# A nanobody against a Croceicoccus response regulator domain

The target is a response regulatory domain-containing protein from Croceicoccus, possibly one domain of a longer chain. The site spans two helices, the strand between them and neighboring loops.

Target sequence: MNEAAHRPVQVLVVDDEALVAFDIADQCEAAGYEVIGPALTLNQGLELVAQHTPSLALLDINIRNELVWPLARVLRERSVPTVFISANCRHAEIDNEFTAAACLDKPINWDQVMQTVAPLLGLPYAAD

The binder is a nanobody (VHH), numbered sequentially along its chain rather than by an antibody scheme.

Starting binder: QVQLVESGGGSVQAGGSLRLSCAASGSLSDFFLLGWYRQAPGKQRELVAAIIGQDLKVYADFVKGRFTISRDNAKNTVYLQMNSLKPEDTAVYYCKAKPGLGSPDSGRHLYWGQGTQVTVSS

A model of the two together, with the target as the first chain:
């Protein structure tokens, strides 16, 4: 048995709306993932990834009047799959720079989030 | 393994105050997230308040300035000061701690206390 198969999936959560961030984190934990965060500021997200490489990232685009792009670029350079969760997914950076990333609309549909996340992690998802 | 032990719960009349404590068996400086959740009968566990990183404090909307989260690193204890208590605050209150993610290998990265009952009577 491979020791890597015993390590939990770690999901980075970054969203400046605190209740949304904690809801995302709590739902991920209920699904059996470990959460890095939640981070409520871009700087918190950058500090977390400086010390850890997550398996996947769930990122809001607007974080306290800053755009998430510096963090998203770090994650892309490390080949970390990224899913944006945003009120506005129409950004040139998504189309031109983060072409492999999914973007899901707020308000959050948890079944849709998990259906998007599970294949990126190589995991099945049962909506029940 | 880190153990979290809550205390300070009890019964109080509406408008009263309680101070919850969560004593940790390890250093609080090792945690990225320290928080309080609550669960009322028939409801899901919900966030009350949290400290993220050094001093970023988060409160649920229902707190409305009535509760204050704090920590004392010398005593390895997290506090929840609850003022102006209402009957709808009746719940079991749980302490939650998440280490920074510098431990790559094995155990849970998430710790919960056993809970302390808070009952607010009208």
């Amino acid at each position: 048995m491979n020791e890597a198969a015993h390590r939990p999936v770690q999901v980075l959560v970054v969203d400046d709306e605190a209740l949304v961030a904690f809801d995302i984190a709590d739902q991920c934990e209920a699904a059996g993932y470990e959460v890095i965060g939640p981070a409520l500021t871009l700087n918190q997200g950058l500090e977390l990834v400086a010390q850890h490489t997550p398996s996947l990232a769930l990122l809001d685009i607007n974080i306290r009047n800053e755009l998430v792009w510096p963090l998203a670029r770090v994650l892309r350079e490390r080949s970390v799959p990224t899913v944006f969760i945003s009120a506005n997914c129409r950004h040139a950076e998504i189309d031109n720079e983060f072409t492999a990333a999914a973007c899901l609309d707020k308000p959050i549909n948890w079944d849709q989030v998990m259906q998007t996340v599970a294949p990126l992690l190589g995991l099945p998802y049962a909506a029940d | 393994q880190v153990q979290l032990v809550e205390s300070g719960g009890g019964s109080v009349q509406a408008g009263g105050s309680l101070r919850l404590s969560c004593a940790a068996s390890g250093s609080l400086s090792d945690f990225f997230l320290l928080g309080w959740y609550r669960q009322a009968p028939g409801k899901q566990r919900e966030l009350v308040a949290a400290i993220i990183g050094q001093d970023l404090k988060v409160y649920a909307d229902f707190v409305k300035g009535r509760f204050t989260i704090s920590r004392d690193n010398a005593k390895n204890t997290v506090y929840l000061q609850m003022n102006s208590l209402k009957p709808e605050d009746t719940a079991v209150y749980y302490c939650k701690a998440k280490p920074g993610l510098g431990s790559p290998d094995s155990g849970r990265h998430l710790y919960w206390g056993q809970g302390t009952q808070v009952t607010v009577s009208s």

All structures and changes in binding described here are computational predictions, unconfirmed by measurement. Each trial mutates the baseline, the best design so far.

## The helix bearing target Phe22 and Glu29

Following L110Y in CDR3, predicted affinity decreases relative to the baseline. Binder Leu110 rests against target Glu29, whereas the tyrosine variant cannot be placed reliably on the target. A rigid ring may fit this spot less readily than leucine.

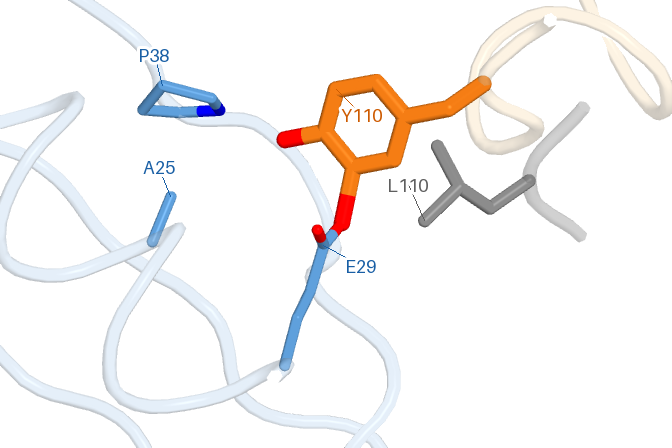
L110Y beside target Ala25, Glu29 and Pro38, with the old side chain gray, the new one orange and target residues blue. In every panel, a dashed line is a polar contact in that particular model; only those that persist from model to model count as bonds in the text.

The predicted binding outcome for L110R is a loss. Arginine could in principle pair with target Glu29, but no dependable binding mode emerges. Both replacements are larger and more polar than leucine, suggesting that a compact hydrocarbon suits this position.

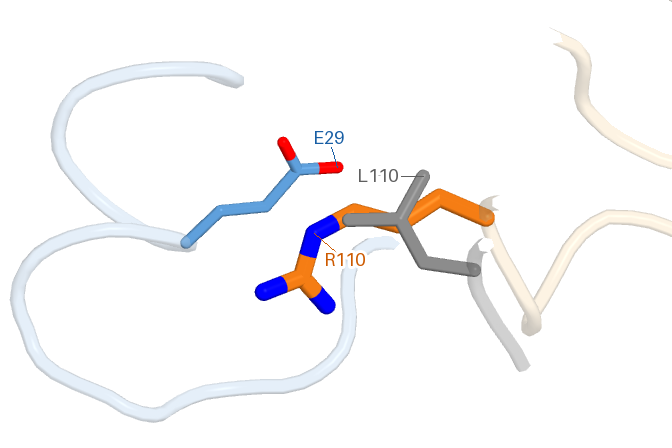
L110R beside target Glu29.

Introduce A50W in CDR2 and the result is a steep decline in predicted binding. The methyl group of binder Ala50 touches target Phe22, and with tryptophan the complex becomes uncertain. There is probably too little room for an indole.

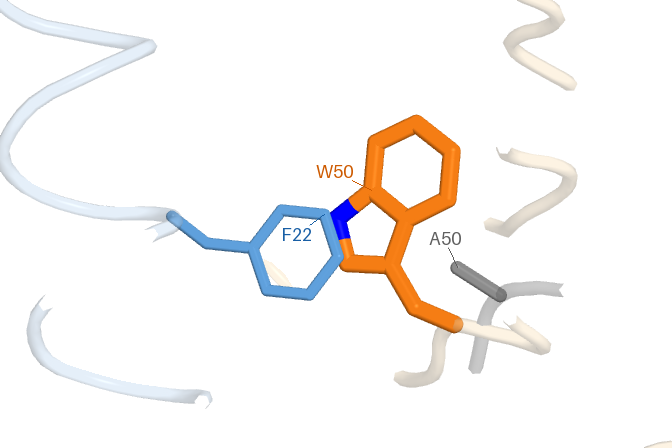
A50W beside target Phe22.

## The binder loops and the target's strand

With L33F, L56F, P104W and G107L together, affinity is expected to sink far below the baseline. Beforehand, binder Leu33 in CDR1 meets target Phe22, and binder Leu56 in CDR2 meets target Leu40. In CDR3, Pro104 has no lasting contact and Gly107 only grazes target Glu34. All four side chains grow and no trustworthy arrangement results, but the cost cannot be assigned to any one.

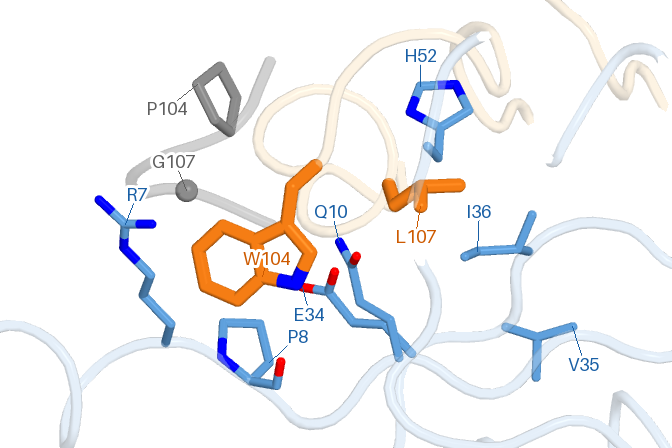
P104W and G107L, laid onto the baseline's pose, near target Arg7, Gln10, Glu34 and Ile36.

The K98Y variant, mutated in CDR3, loses much predicted affinity. Binder Lys98 forms a salt bridge with target Glu29 and hydrogen bonds to the backbone of target Val35 and Gly37. Tyrosine lacks the charged, flexible tip that makes this possible, which may be why the variant finds no clear placement.

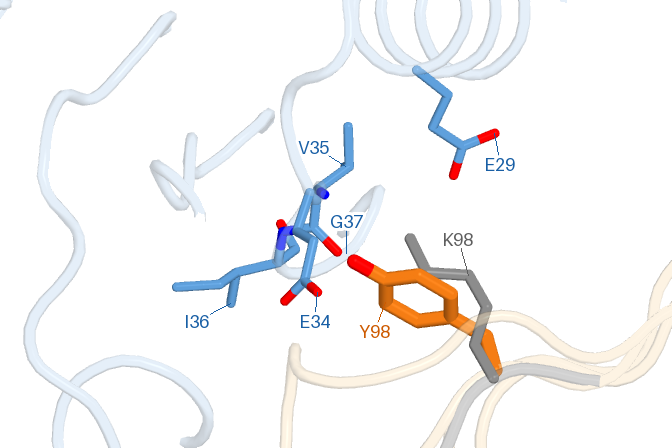
K98Y, laid onto the baseline's pose, near target Glu29, Val35 and Gly37.

Predicted affinity decreases after L33D. Binder Leu33 gives target Phe22 a nonpolar partner, while the aspartate variant has no well-defined bound position. Removing water from a carboxylate beside an aromatic face is a plausible penalty.

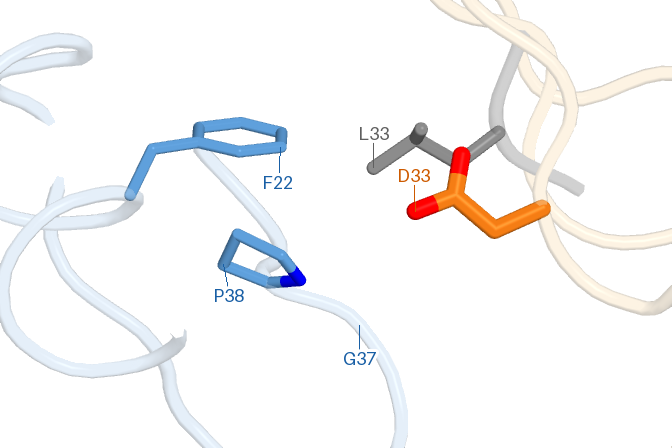
L33D beside target Phe22, Gly37 and Pro38.

For F32Y in CDR1, the computed binding outcome is a large gain. Binder Phe32 lies against target Gly37 and Leu48. Tyr32 keeps the Gly37 contact, trades Leu48 for target Pro38, and hydrogen bonds to that proline's backbone. The added hydroxyl appears to anchor the ring to an exposed main-chain group. F32Y enters the baseline.

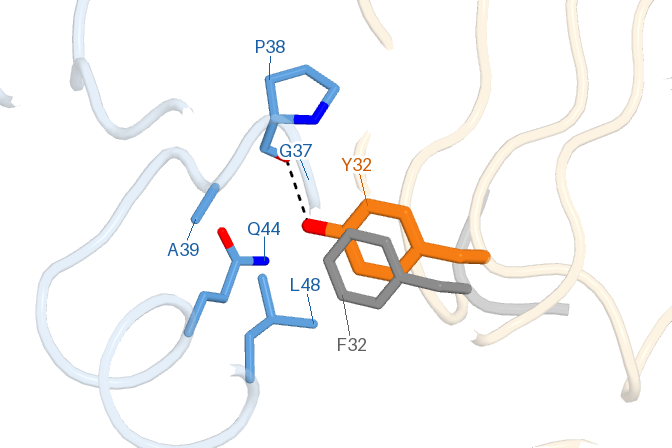
F32Y among target Gly37, Pro38, Gln44 and Leu48.

Introduce V58I, L101V, G102P and H109N, and predicted binding improves. In CDR2, Ile58 preserves valine's contacts with target Ala18 and Phe22. The three CDR3 positions have no stable contacts in the baseline, and each acquires some. Binder Val101 reaches target Leu48, Gln51 and His52, Pro102 meets target Ile36 and His52, and Asn109 hydrogen bonds to the backbone of target Val35.

Binder Gly100 also gains a main-chain hydrogen bond with target Gly37. Valine and proline restrict backbone motion and may help the loop settle, although individual contributions are unresolved. All four mutations are carried forward.

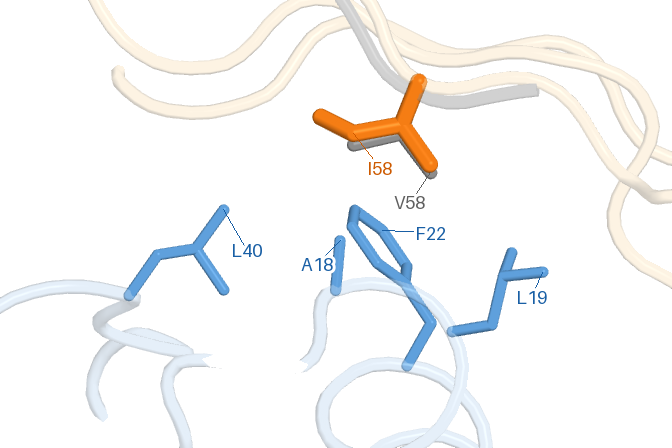
V58I among target Ala18, Leu19, Phe22 and Leu40.

## The CDR2 side and the CDR3 loop

The L56F variant's affinity is expected to stay about level with the baseline. Binder Leu56 now only brushes target Leu40. Phenylalanine makes fuller contact there, and binder Lys98 gains contact with target Val35, yet neither brings an evident benefit. Leucine stays.

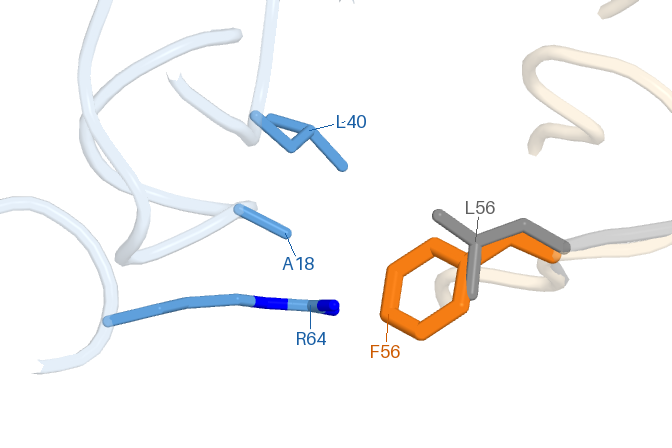
L56F near target Ala18, Leu40 and Arg64.

The variant combining A50L, L56D, G100R and P102Y loses much predicted affinity. Binder Leu50 still touches target Phe22, and Asp56 exchanges a glancing contact with target Leu40 for a hydrogen bond to target Gln44. Binder position 100 swaps its main-chain bond with target Gly37 for a backbone hydrogen bond to target His52, while Tyr102 leaves target Ile36 and His52 for Arg7 and Gln10.

Binder Val101 loses target Leu48 and His52, and binder Ile58 loses target Phe22. The new contacts seem poor compensation for a displaced CDR3, though no mutation is isolated as the cause.

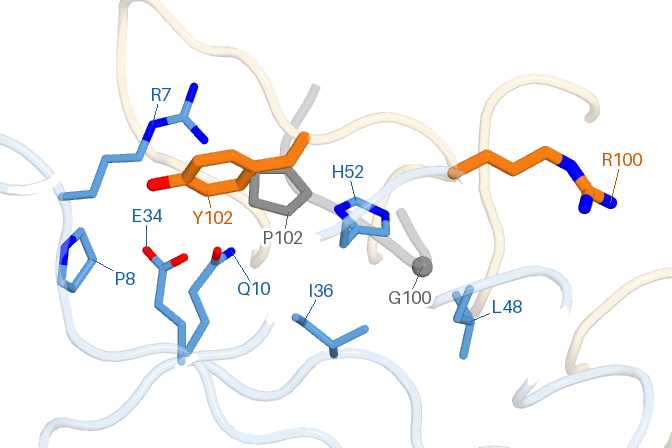
P102Y and G100R near target Arg7, Gln10, Ile36, Leu48 and His52.

Following Y59F in CDR2, predicted affinity is essentially maintained. Either ring only skims target Leu19, so the hydroxyl appears to matter little. The baseline keeps tyrosine.

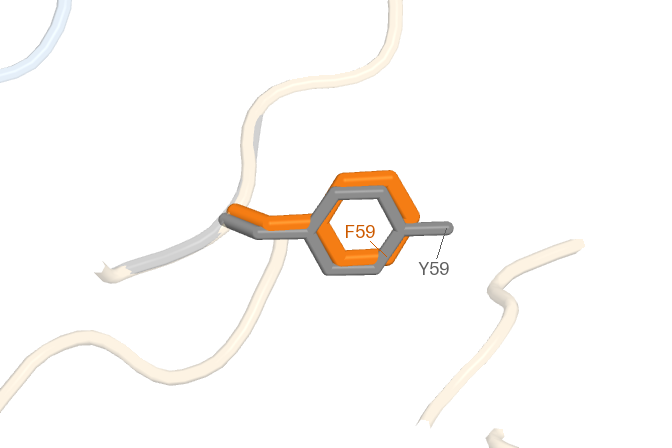
Y59F, with no target residue close enough to be drawn.

The predicted binding outcome for L33I, Y59L, G100F and G107E together is a loss. Binder Ile33 retains leucine's contacts with target Phe22 and Pro38, Leu59 remains marginal at target Leu19, and position 107 stays unengaged. Binder Phe100 keeps the main-chain bond to target Gly37 and adds packing against Gly37 and Leu48. Meanwhile, binder Val101 loses target Gln51, and Pro102 shifts from target His52 toward Glu34. These mixed changes do not readily explain the decline.

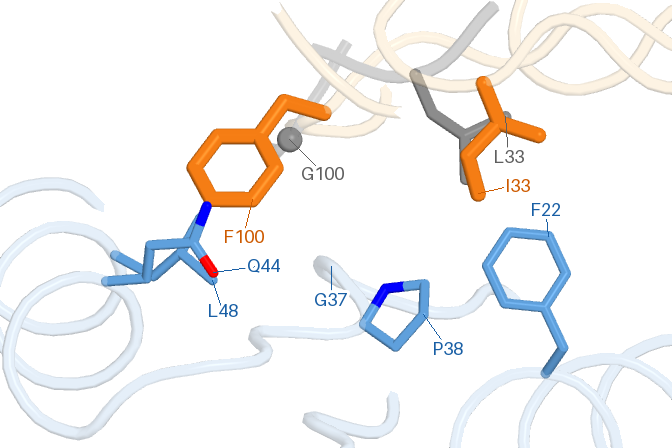
G100F and L33I near target Phe22, Gly37, Pro38 and Leu48.

Introduce L33P, A50E, G100R and G107S, and predicted binding declines sharply, leaving no reliable model of the complex. In the baseline, binder Leu33 and Ala50 touch target Phe22, Gly100 bonds to target Gly37, and Gly107 has no persistent partner. Proline could distort CDR1, and either new charge could be costly to bury, but these effects cannot be separated.

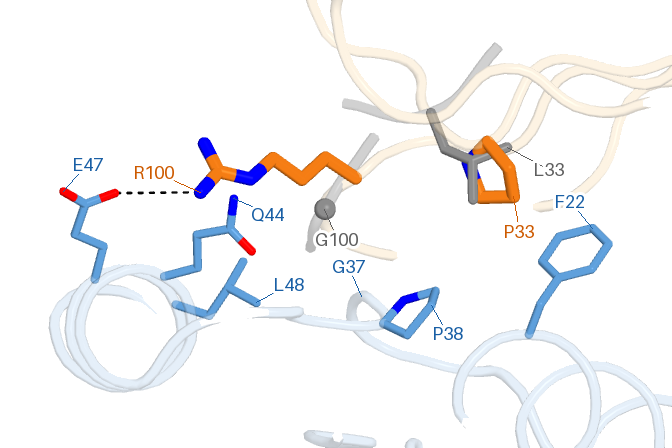
G100R and L33P near target Phe22, Gly37, Pro38 and Leu48.

On the current baseline, K98Y is predicted to sink affinity far below that of its parent. Binder Lys98 here bonds to the backbone of target Val35 and Gly37. Tyr98 keeps a bond to Gly37 and lies against it and target Ile36, but gives up the Val35 bond.

Binder Lys96 also loses its salt bridge with target Asp26, Gly100 its bond to target Gly37, and Val101 its contact with target Leu48. The ring seems to disturb its neighbors as well as removing lysine's own bonding.

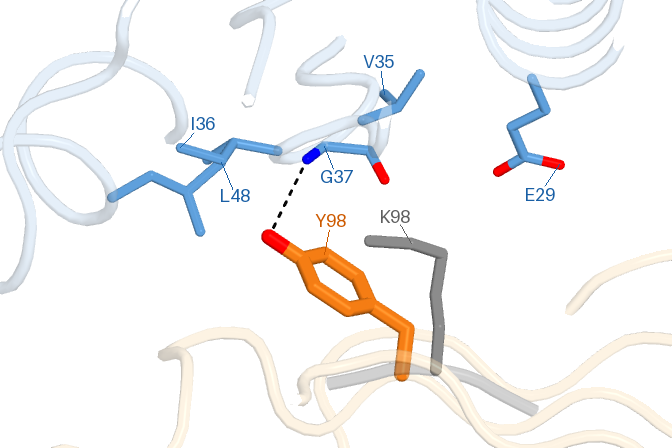
K98Y near target Glu29, Val35, Ile36 and Gly37.

The L56I variant roughly keeps its predicted affinity. Like leucine, binder Ile56 only brushes target Leu40, and it adds a faint contact with target Gln44. Together with L56F, this suggests a peripheral position that tolerates different nonpolar shapes. The baseline is unchanged.

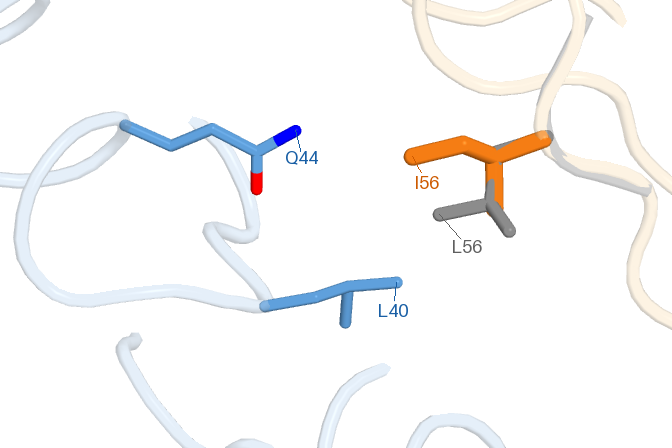
L56I near target Leu40 and Gln44.

Predicted affinity is about maintained after P102Q. Glutamine gives up proline's contacts with target Ile36 and His52, and binder Lys98 and Gly100 lose their hydrogen bonds to target Gly37. In exchange, Lys98 regains its salt bridge with target Glu29, while binder Asn109 and Leu110 meet target Glu34 and Glu29, respectively. The loop appears to have a comparable alternative arrangement, so proline, though retained, is not essential.

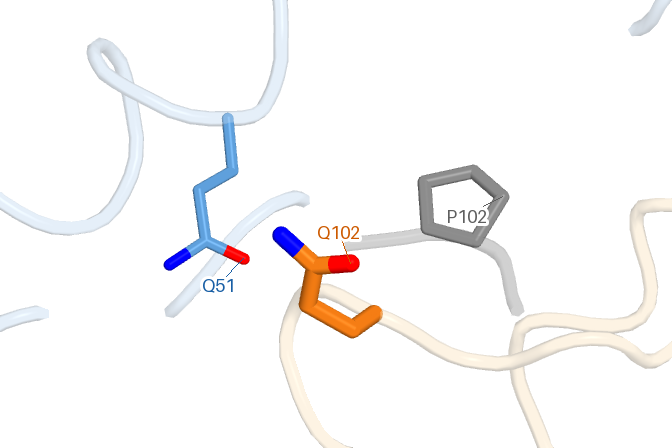
P102Q near target Gln51, with the baseline binder laid onto the variant's pose.

For I58E, the computed binding outcome is a large loss. Binder Ile58 sits against target Ala18 and Phe22. Glu58 keeps Ala18, exchanges Phe22 for target Leu40 and forms a salt bridge with target Arg64, while binder Tyr32 gains a hydrogen bond to target Gln44. Placing a charge on this nonpolar patch probably costs more than the new bonds return.

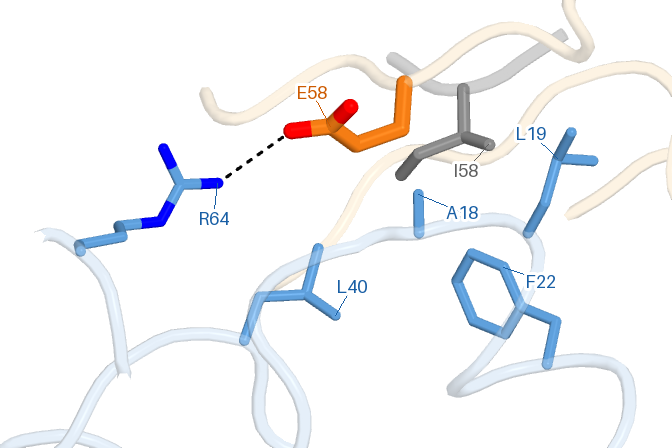
I58E among target Ala18, Leu19, Phe22, Leu40 and Arg64.

Introduce G100L and the result is an improvement in predicted binding. Binder Leu100 preserves glycine's main-chain bond with target Gly37 and adds side-chain packing against Gly37 and Leu48, apparently covering unused nonpolar surface. Binder Phe100 makes similar contacts, but its accompanying mutations prevent a direct comparison.

Binder Tyr32 now touches target Phe22 and hydrogen bonds to target Gln44, and binder Lys98 leans on target Val35. Binder Leu47, Ala50 and Ile58 withdraw from Phe22. G100L is carried forward.

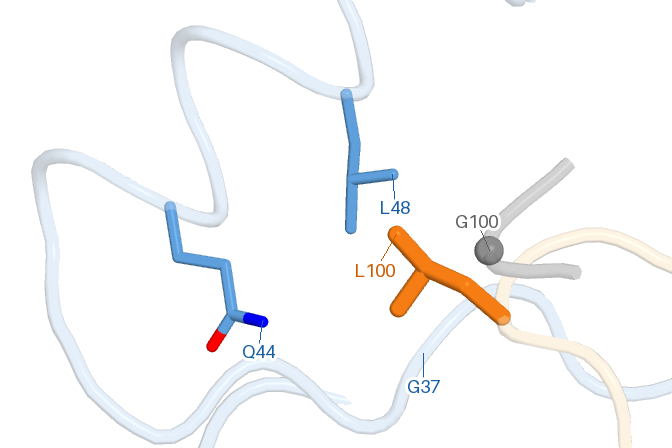
G100L beside target Gly37, Gln44 and Leu48.

## The interface as a whole

The best design carries F32Y, V58I, G100L, L101V, G102P and H109N, and is predicted to bind far better than the starting nanobody, with a well-defined interface.

Final binder: QVQLVESGGGSVQAGGSLRLSCAASGSLSDFYLLGWYRQAPGKQRELVAAIIGQDLKIYADFVKGRFTISRDNAKNTVYLQMNSLKPEDTAVYYCKAKPLVPSPDSGRNLYWGQGTQVTVSS

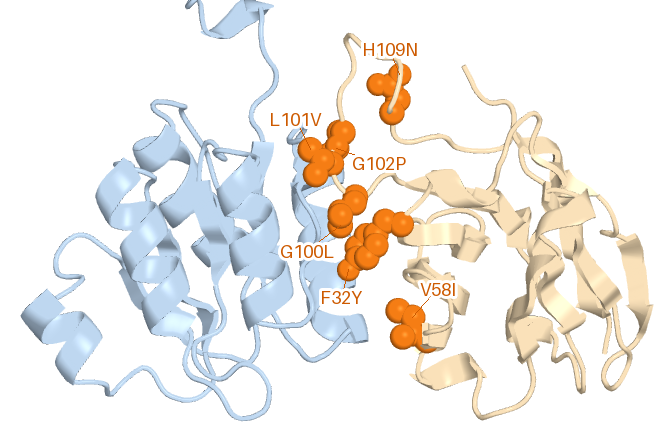
The final complex, with the target pale blue, the binder pale orange and side chains that differ from the start as orange spheres.

The predictions favor a binder that engages the exposed backbone from target Val35 to Pro38. Binder position 32 is best served by tyrosine, combining a ring with hydrogen bonding, and position 98 by lysine. At position 100, leucine adds contact with target Leu48 while keeping the main-chain bond to target Gly37. Binder Val101 extends this nonpolar contact to target Ile36 and His52.

Along the helix, the models favor nonpolar side chains at binder positions 33 and 58, facing target Phe22 and Ala18, a small residue at 50, and leucine at 110. Binder Ile52 also touches target Phe22, Tyr37 hydrogen bonds to target Asp26, and Lys96 pairs with target Asp26 and Glu29, although no trial mutates these three. Binder positions 56, 59 and 102 tolerate the single substitutions tried.

The predictions disfavor acidic residues at binder positions 33 and 58, tryptophan at 50, tyrosine at 98, and tyrosine or arginine at 110. On this target, a new contact or salt bridge is not enough if it brings a charge onto nonpolar surface or unsettles the neighboring bonds.